Q: A phenylalanine in a loop stands out in this site, because two separate loops of the binder meet there. The target is a peptidase A2 domain-containing protein from Planctopirus, and this sequence may be only one domain of it: MKGYINDRLEPVLPVYLLGNDDRSLRVEAIIDTGCTTYLVLDHGVIQELGLSPIGTGQYLTADGSLAIGDIFQVDVVTEFGRATVEAYGGGTTTLIGMALLAGFSLRMNIFAGGEVVLEALEDI
The binder is a nanobody, and this is its starting sequence: QVQLQESGGGLVQPGGSLRLSCAASGLTFSIYSFGWFRQAPGKEREFVAMIERVGGSTDYADSVKGRFTISRDNGKNTVYLQMDSLKPEDTAVYYCAAAWAWSRSATTNFSGDSWGQGTQVTVSS

In silico complex, binder last:
Amino acid sequence: MKGYINDRLEPVLPVYLLGNDDRSLRVEAIIDTGCTTYLVLDHGVIQELGLSPIGTGQYLTADGSLAIGDIFQVDVVTEFGRATVEAYGGGTTTLIGMALLAGFSLRMNIFAGGEVVLEALEDI
Amino acid sequence: QVQLQESGGGLVQPGGSLRLSCAASGLTFSIYSFGWFRQAPGKEREFVAMIERVGGSTDYADSVKGRFTISRDNGKNTVYLQMDSLKPEDTAVYYCAAAWAWSRSATTNFSGDSWGQGTQVTVSS
């Protein structure tokens, strides 16, 4: 999977999300290595995908604090196929957490327009 | 192209045991989560067990907890379902499924793209 470093030096990974009623959305998600969940969805994404909460929960943010939010079920489509994960609702930015990237190497050239590369690890 | 092939089904008496296998190809096995589902005649397909890609965490349907064990062998690209203390209610076609990410909280609405053709398990006296 390939992404890029934006003008704010944030690592962007474009992903396709699938929601209810065959809704789909391409999202410029930010990789957050301090986030240990699968996904955090911004409110606009939740609305466009027609997602309804399946519960509430807590997750750990990059500063070590606990966040509380609604939990949603969402599908993520990549070159590896379709996957179904839990996502937390909150904030103004869709974040990719470490649980989604488990089993990948992450390489970044940290300058605006730099490359972000995720490669599946075969020997783990 | 991901391919999944189930095997190990058959006819067994109540209280007996079977071990199902799911051989996977066309994928980087270590980064995939796997699950077993079953479908009895006239019923909807139901979740049985799953194993996560990293850390090997497992989850089970309440109806099979303590009787069934899911495992994986990354060296053989194979997932197993050990079924002990089988009951007539366990009679179904068992399907293997794979997804590159699958959270344990999402077991009831699994929509992964890769499914095997199934293997019949029949528990009858």
What does the starting interface look like around that phenylalanine?

A: It is the target's F80. The binder's W100, in CDR3, packs against it and against neighbors including V76, A83, L100 and F104. From CDR1, I31 packs on F80 too, while the side chain of Y32 hydrogen-bonds to its backbone. Beyond this greasy patch the surface turns polar: the target's D75, E86 and E122 are acidic, and R82 is basic. CDR3 runs along the strand around T84, and R53 in CDR2 reaches the backbone of A99 and L100. Residues are numbered straight along each chain, not by an antibody scheme. Every structure here is modelled, and every change in binding is a prediction, not a measurement.

Q: Start next to that tryptophan. What does A101G do, in CDR3?

A: It is predicted to be tolerated, with affinity essentially unchanged, so the working design stays as it is. In the model, A101 pairs backbone to backbone with the target's T84, and G101 keeps that pairing. Since the bond belongs to the backbone, losing a small methyl group probably costs little here.

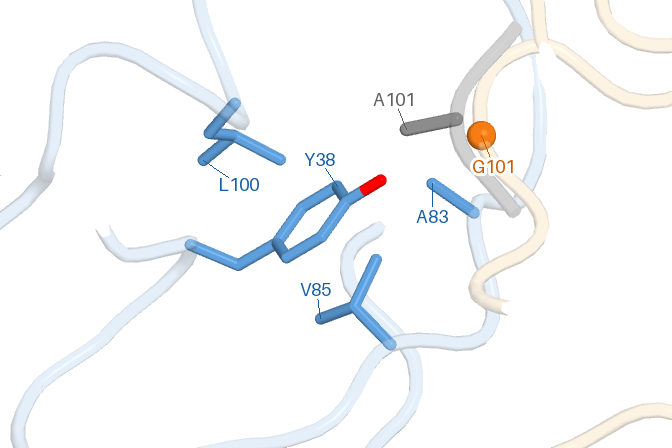
Close-up of A101G, with the old side chain in gray, the new one in orange and the target's Y38, A83, V85 and L100 in blue. Throughout, dashed lines are the polar contacts of just the one model drawn; only those that persist from model to model count as bonds in the text.

Q: Two positions along, S103 faces the target's Y38, V85 and E86. What about S103G?

A: Predicted affinity is again about level, and the mutation is not carried forward. The serine packs on those three residues, and its side chain hydrogen-bonds to the backbone of E86. Glycine gives all of that up but still pairs with T84 through its backbone. That surviving pairing may be what keeps the change neutral.

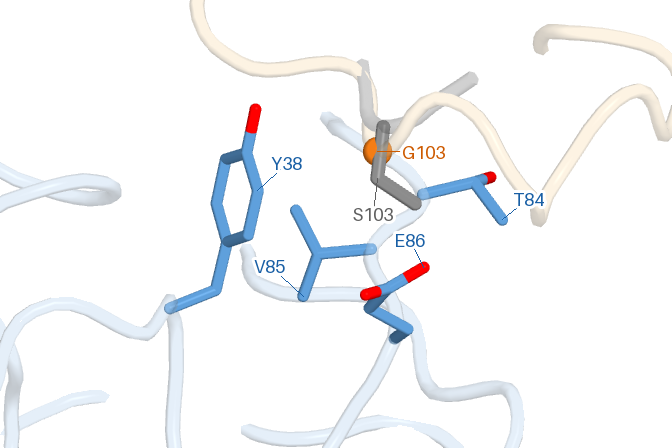
Close-up of S103G beside the target's Y38, T84, V85 and E86.

Q: And A106S, further along CDR3?

A: No real change is predicted, and the working design stands. A106 packs on the target's Q73 and T84, whereas S106 has no steady contact with the target. Backbone bonds from A101 and N109 also drop out of the model. The contacts alone would suggest a loss, so they don't explain the level result.

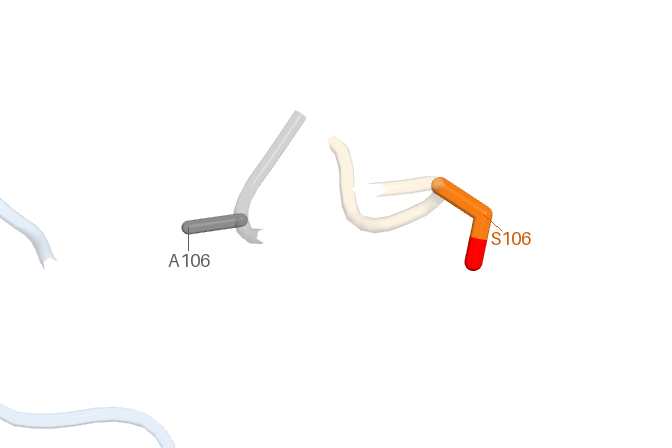
Close-up of A106S, with the old binder laid onto the new pose and no target residue close enough to be drawn.

Q: The next round pairs two mutations, R53K in CDR2 and N109R in CDR3. How does R53K/N109R fare?

A: It is predicted to improve binding, and both mutations enter the working design. K53 still hydrogen-bonds to the target's backbone, now at L100 and A102, and packs on A102. R109 keeps the packing and backbone bond that N109 made with Q73, and adds a salt bridge with D75. A positive charge meeting that acid is a plausible source of the gain, but the round can't divide the credit.

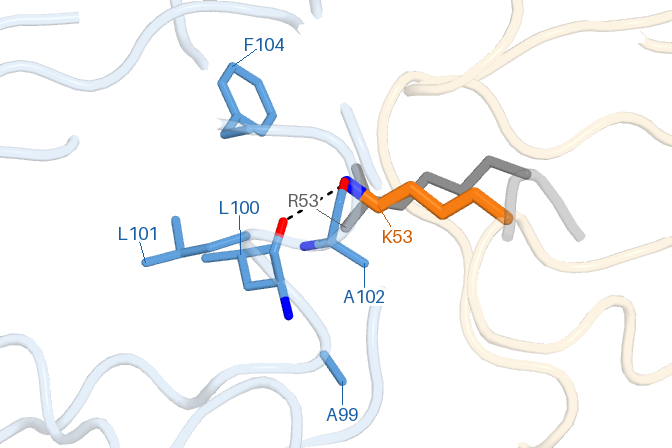
Close-up of R53K beside the target's A99, L100, L101, A102 and F104.

Q: Now three at once: S30R in CDR1, with A99E and S111K in CDR3. What does S30R/A99E/S111K do?

A: The modelled interface improves, and all three are carried forward. E99 makes the clearest new contacts: it packs on the target's R82 and A83 and hydrogen-bonds to T84, where A99 made only slight contact. The other two look less helpful. R30 loses S30's hydrogen bond to the backbone of L121 and its packing on I124, and K111 loses S111's bonds to D75 and T84. An acid near R82 suits the charge there, but no single mutation can be credited.

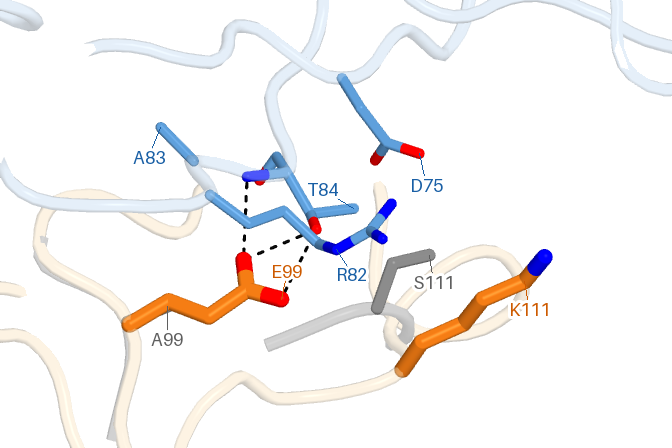
Close-up of A99E and S111K beside the target's D75, R82, A83 and T84.

Q: Back to position 103, this time with S103N. Does a larger polar side chain fit?

A: It is predicted to be severely damaging, so S103 stays. N103 still packs on Y38 and V85 and bonds to the backbone of E86, but the backbone pairing with T84 disappears. S103G, tried in the starting design, kept that pairing. Asparagine's extra size may be what pushes the strand-like contact apart.

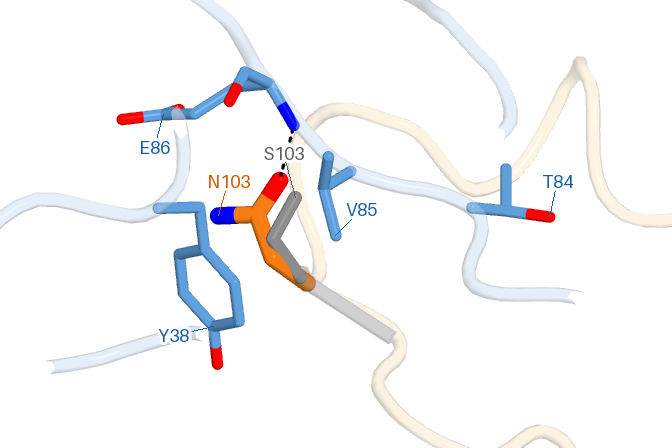
Close-up of S103N beside the target's Y38, T84, V85 and E86.

Q: What about K53R/W100L, which changes CDR2 and the central tryptophan together?

A: It is predicted to impair binding badly, and neither mutation is kept. The model no longer settles on a reliable placement, so the new contacts can't be read. Before the change, W100 covers F80, A83, L100 and F104, among others, and its side chain bonds to the backbone of G81. Leucine is smaller and not aromatic, which could leave that patch poorly filled. Arginine was accommodated at 53 in the starting design, but this pair doesn't isolate either change.

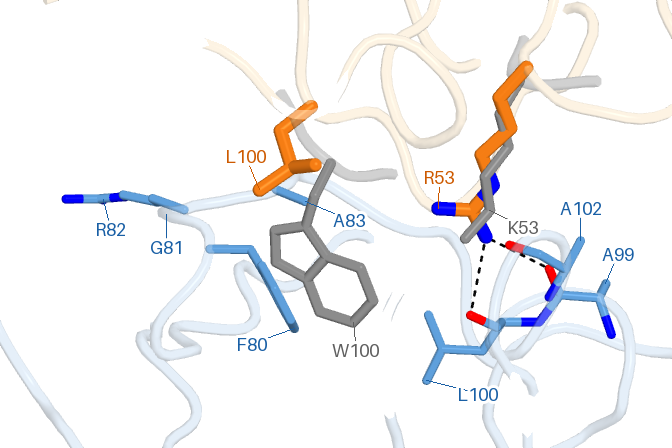
Close-up of K53R and W100L beside the target's F80, G81, R82, A83, A99, L100 and A102.

Q: Next come R30K and I31L in CDR1, with F110S in CDR3. How does R30K/I31L/F110S do?

A: Predicted affinity is much lower, and the working design is unchanged. K30 gains packing on the target's E122, but L31 no longer packs on F104, and S110 loses even the slight touch F110 had on T84. Nearby, T28 loses its bond to E122 and its packing on A120. Less hydrophobic cover is one possible reason, though the three mutations can't be separated.

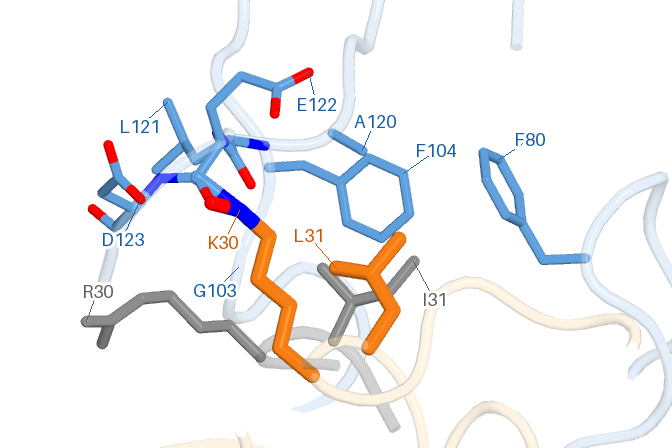
Close-up of R30K and I31L beside the target's F80, G103, F104, A120, L121, E122 and D123.

Q: W102 is the other tryptophan in this stretch of CDR3. What does W102N do?

A: It is predicted to be damaging, though less drastically than the last few losses, and W102 stays. The tryptophan packs on the target's T84, while N102 instead hydrogen-bonds to T84's backbone. K111 gains a salt bridge with D75, but E99 loses its packing on R82, and S105 and A106 lose packing as well. The new polar bonds apparently don't make up for the lost aromatic surface.

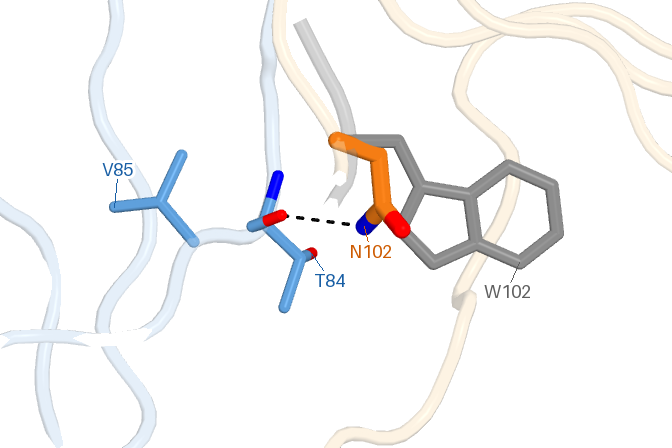
Close-up of W102N beside the target's T84 and V85.

Q: Position 53 again, alone this time: K53W?

A: The modelled interface deteriorates sharply, without a trustworthy placement, and K53 is retained. The lysine's side chain hydrogen-bonds to the backbone of L100 and A102. Tryptophan is bulky and lacks the lysine's charge, so it probably can't replace that polar reach.

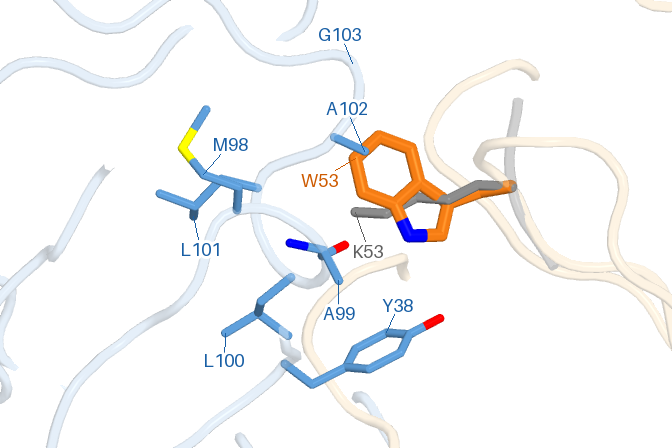
Close-up of K53W, with the variant laid onto the earlier design's pose, beside the target's Y38, M98, A99, L100, L101, A102 and G103.

Q: Then a run of three neighbors in CDR3, T107W/T108R/R109P. What happens?

A: Binding is predicted to suffer heavily, again with no dependable placement, and none of the three is adopted. The working design has a lot invested here: T108 bonds to the target's Q73, and R109 reaches the backbone of L18 and G19, bonds to N20 and forms the salt bridge with D75. Proline can offer none of R109's charge, but three simultaneous changes leave the cause open.

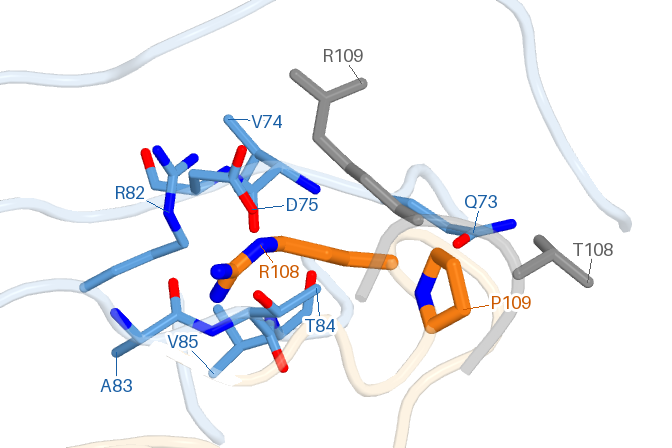
Close-up of T108R and R109P, with the variant laid onto the earlier design's pose, beside the target's Q73, V74, D75, R82, A83, T84 and V85.

Q: One more at 103: S103D. Does it matter that this side chain is charged?

A: Predicted affinity falls a long way, and S103 stays once more. D103 keeps the pairing with T84 and the bond to the backbone of E86, but its negative charge now sits close to E86's own. Repulsion between like charges is the likely problem. The model also loses A101's pairing with T84 and R109's bonds to L18 and G19.

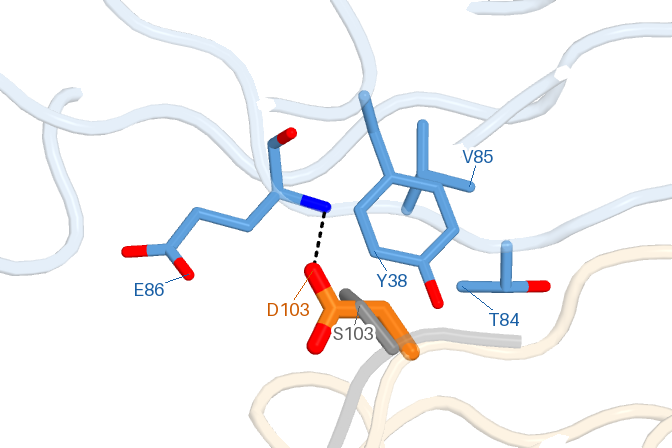
Close-up of S103D beside the target's Y38, T84, V85 and E86.

Q: At the far end of CDR3, what does D113E change, given that the acid is kept?

A: It is predicted to be advantageous, and E113 joins the working design. Both side chains pack on the target's G81 and R82 and hydrogen-bond to the backbone of R82. The model shows D113's salt bridge with R82 but not one for E113, so the contacts don't explain the gain.

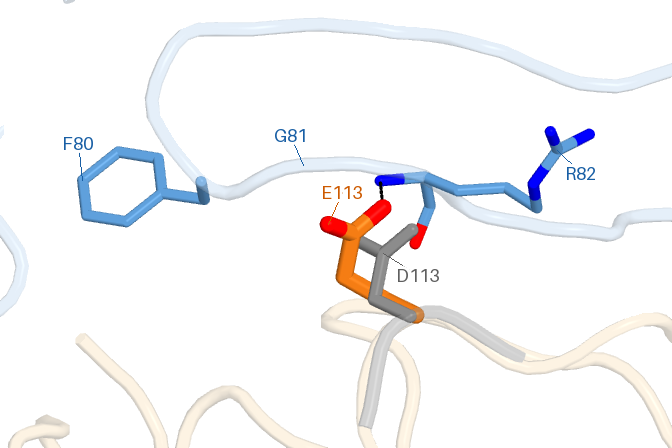
Close-up of D113E beside the target's F80, G81 and R82.

Q: Now R109P by itself, without the changes at 107 and 108?

A: It is predicted to be highly damaging on its own, and R109 stays. P109 has only a faint touch on Q73, in place of the arginine's bonds to L18, G19 and N20 and its salt bridge with D75. K111 picks up a salt bridge with D75 in the model, yet that doesn't rescue the prediction. Losing a long, charged side chain is the simplest explanation, though proline may also disturb the loop.

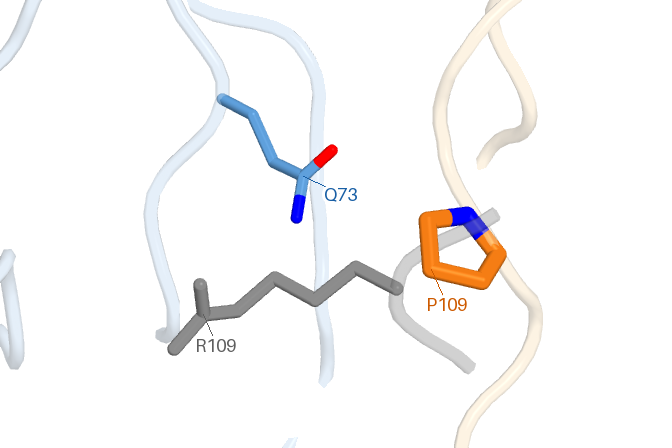
Close-up of R109P, with the old binder laid onto the new pose, beside the target's Q73.

Q: And S105G, where the serine bonds to the target's E86?

A: Predicted affinity is higher, and G105 is carried forward. The hydrogen bond to E86 and the packing on it are gone, but the backbone bond to Q73 remains. Elsewhere, E52 now packs on Y38 and K53 on L100. Those shifts are small, and the contacts don't clearly account for the gain.

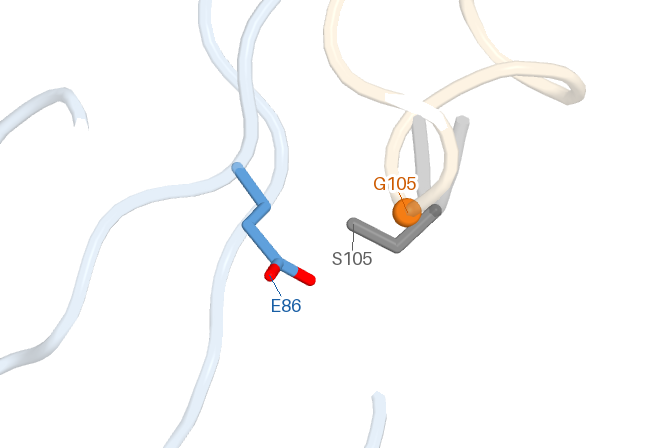
Close-up of S105G beside the target's E86.

Q: Where does that leave the working design?

A: It is the best of the series, predicted to bind far better than the starting nanobody. It carries S30R, R53K, A99E, S105G, N109R, S111K and D113E, and its sequence is: QVQLQESGGGLVQPGGSLRLSCAASGLTFRIYSFGWFRQAPGKEREFVAMIEKVGGSTDYADSVKGRFTISRDNGKNTVYLQMDSLKPEDTAVYYCAAEWAWSRGATTRFKGESWGQGTQVTVSS

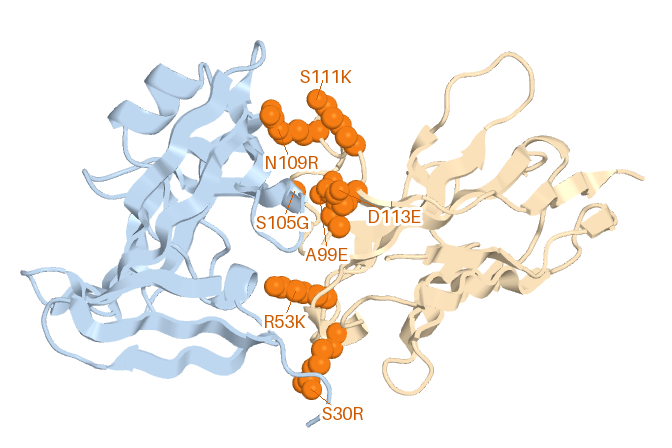
The whole final complex, with the target in pale blue, the binder in pale orange and the side chains that differ from the start as orange spheres.

Q: So what does this target want from a binder?

A: The predictions favor a broad aromatic side chain at 100, over F80 and its greasy neighbors, though W100L was only tested alongside K53R. They also favor keeping the tryptophan at 102, against T84. At 109 they favor a long, positive side chain that can reach D75 and the backbone of L18 and G19; proline there is predicted to be costly even alone. At 53, a flexible basic residue suits the backbone around L100, and tryptophan does not.

Position 103 wants something small and uncharged. Serine is kept, glycine was neutral in the starting design, and asparagine and aspartate are both predicted to do serious harm. A second acid beside E86 is best avoided. Small residues also serve at 101, 105 and 106, where glycine, glycine and serine respectively were tolerated or better.

Acids near R82 look promising. E113 is favored over D113 for reasons the contacts don't show, and E99 arrived with two other mutations, so its own share is unknown. The same doubt covers CDR1: I31 packs well on F80 and F104, but its replacement was never tested alone.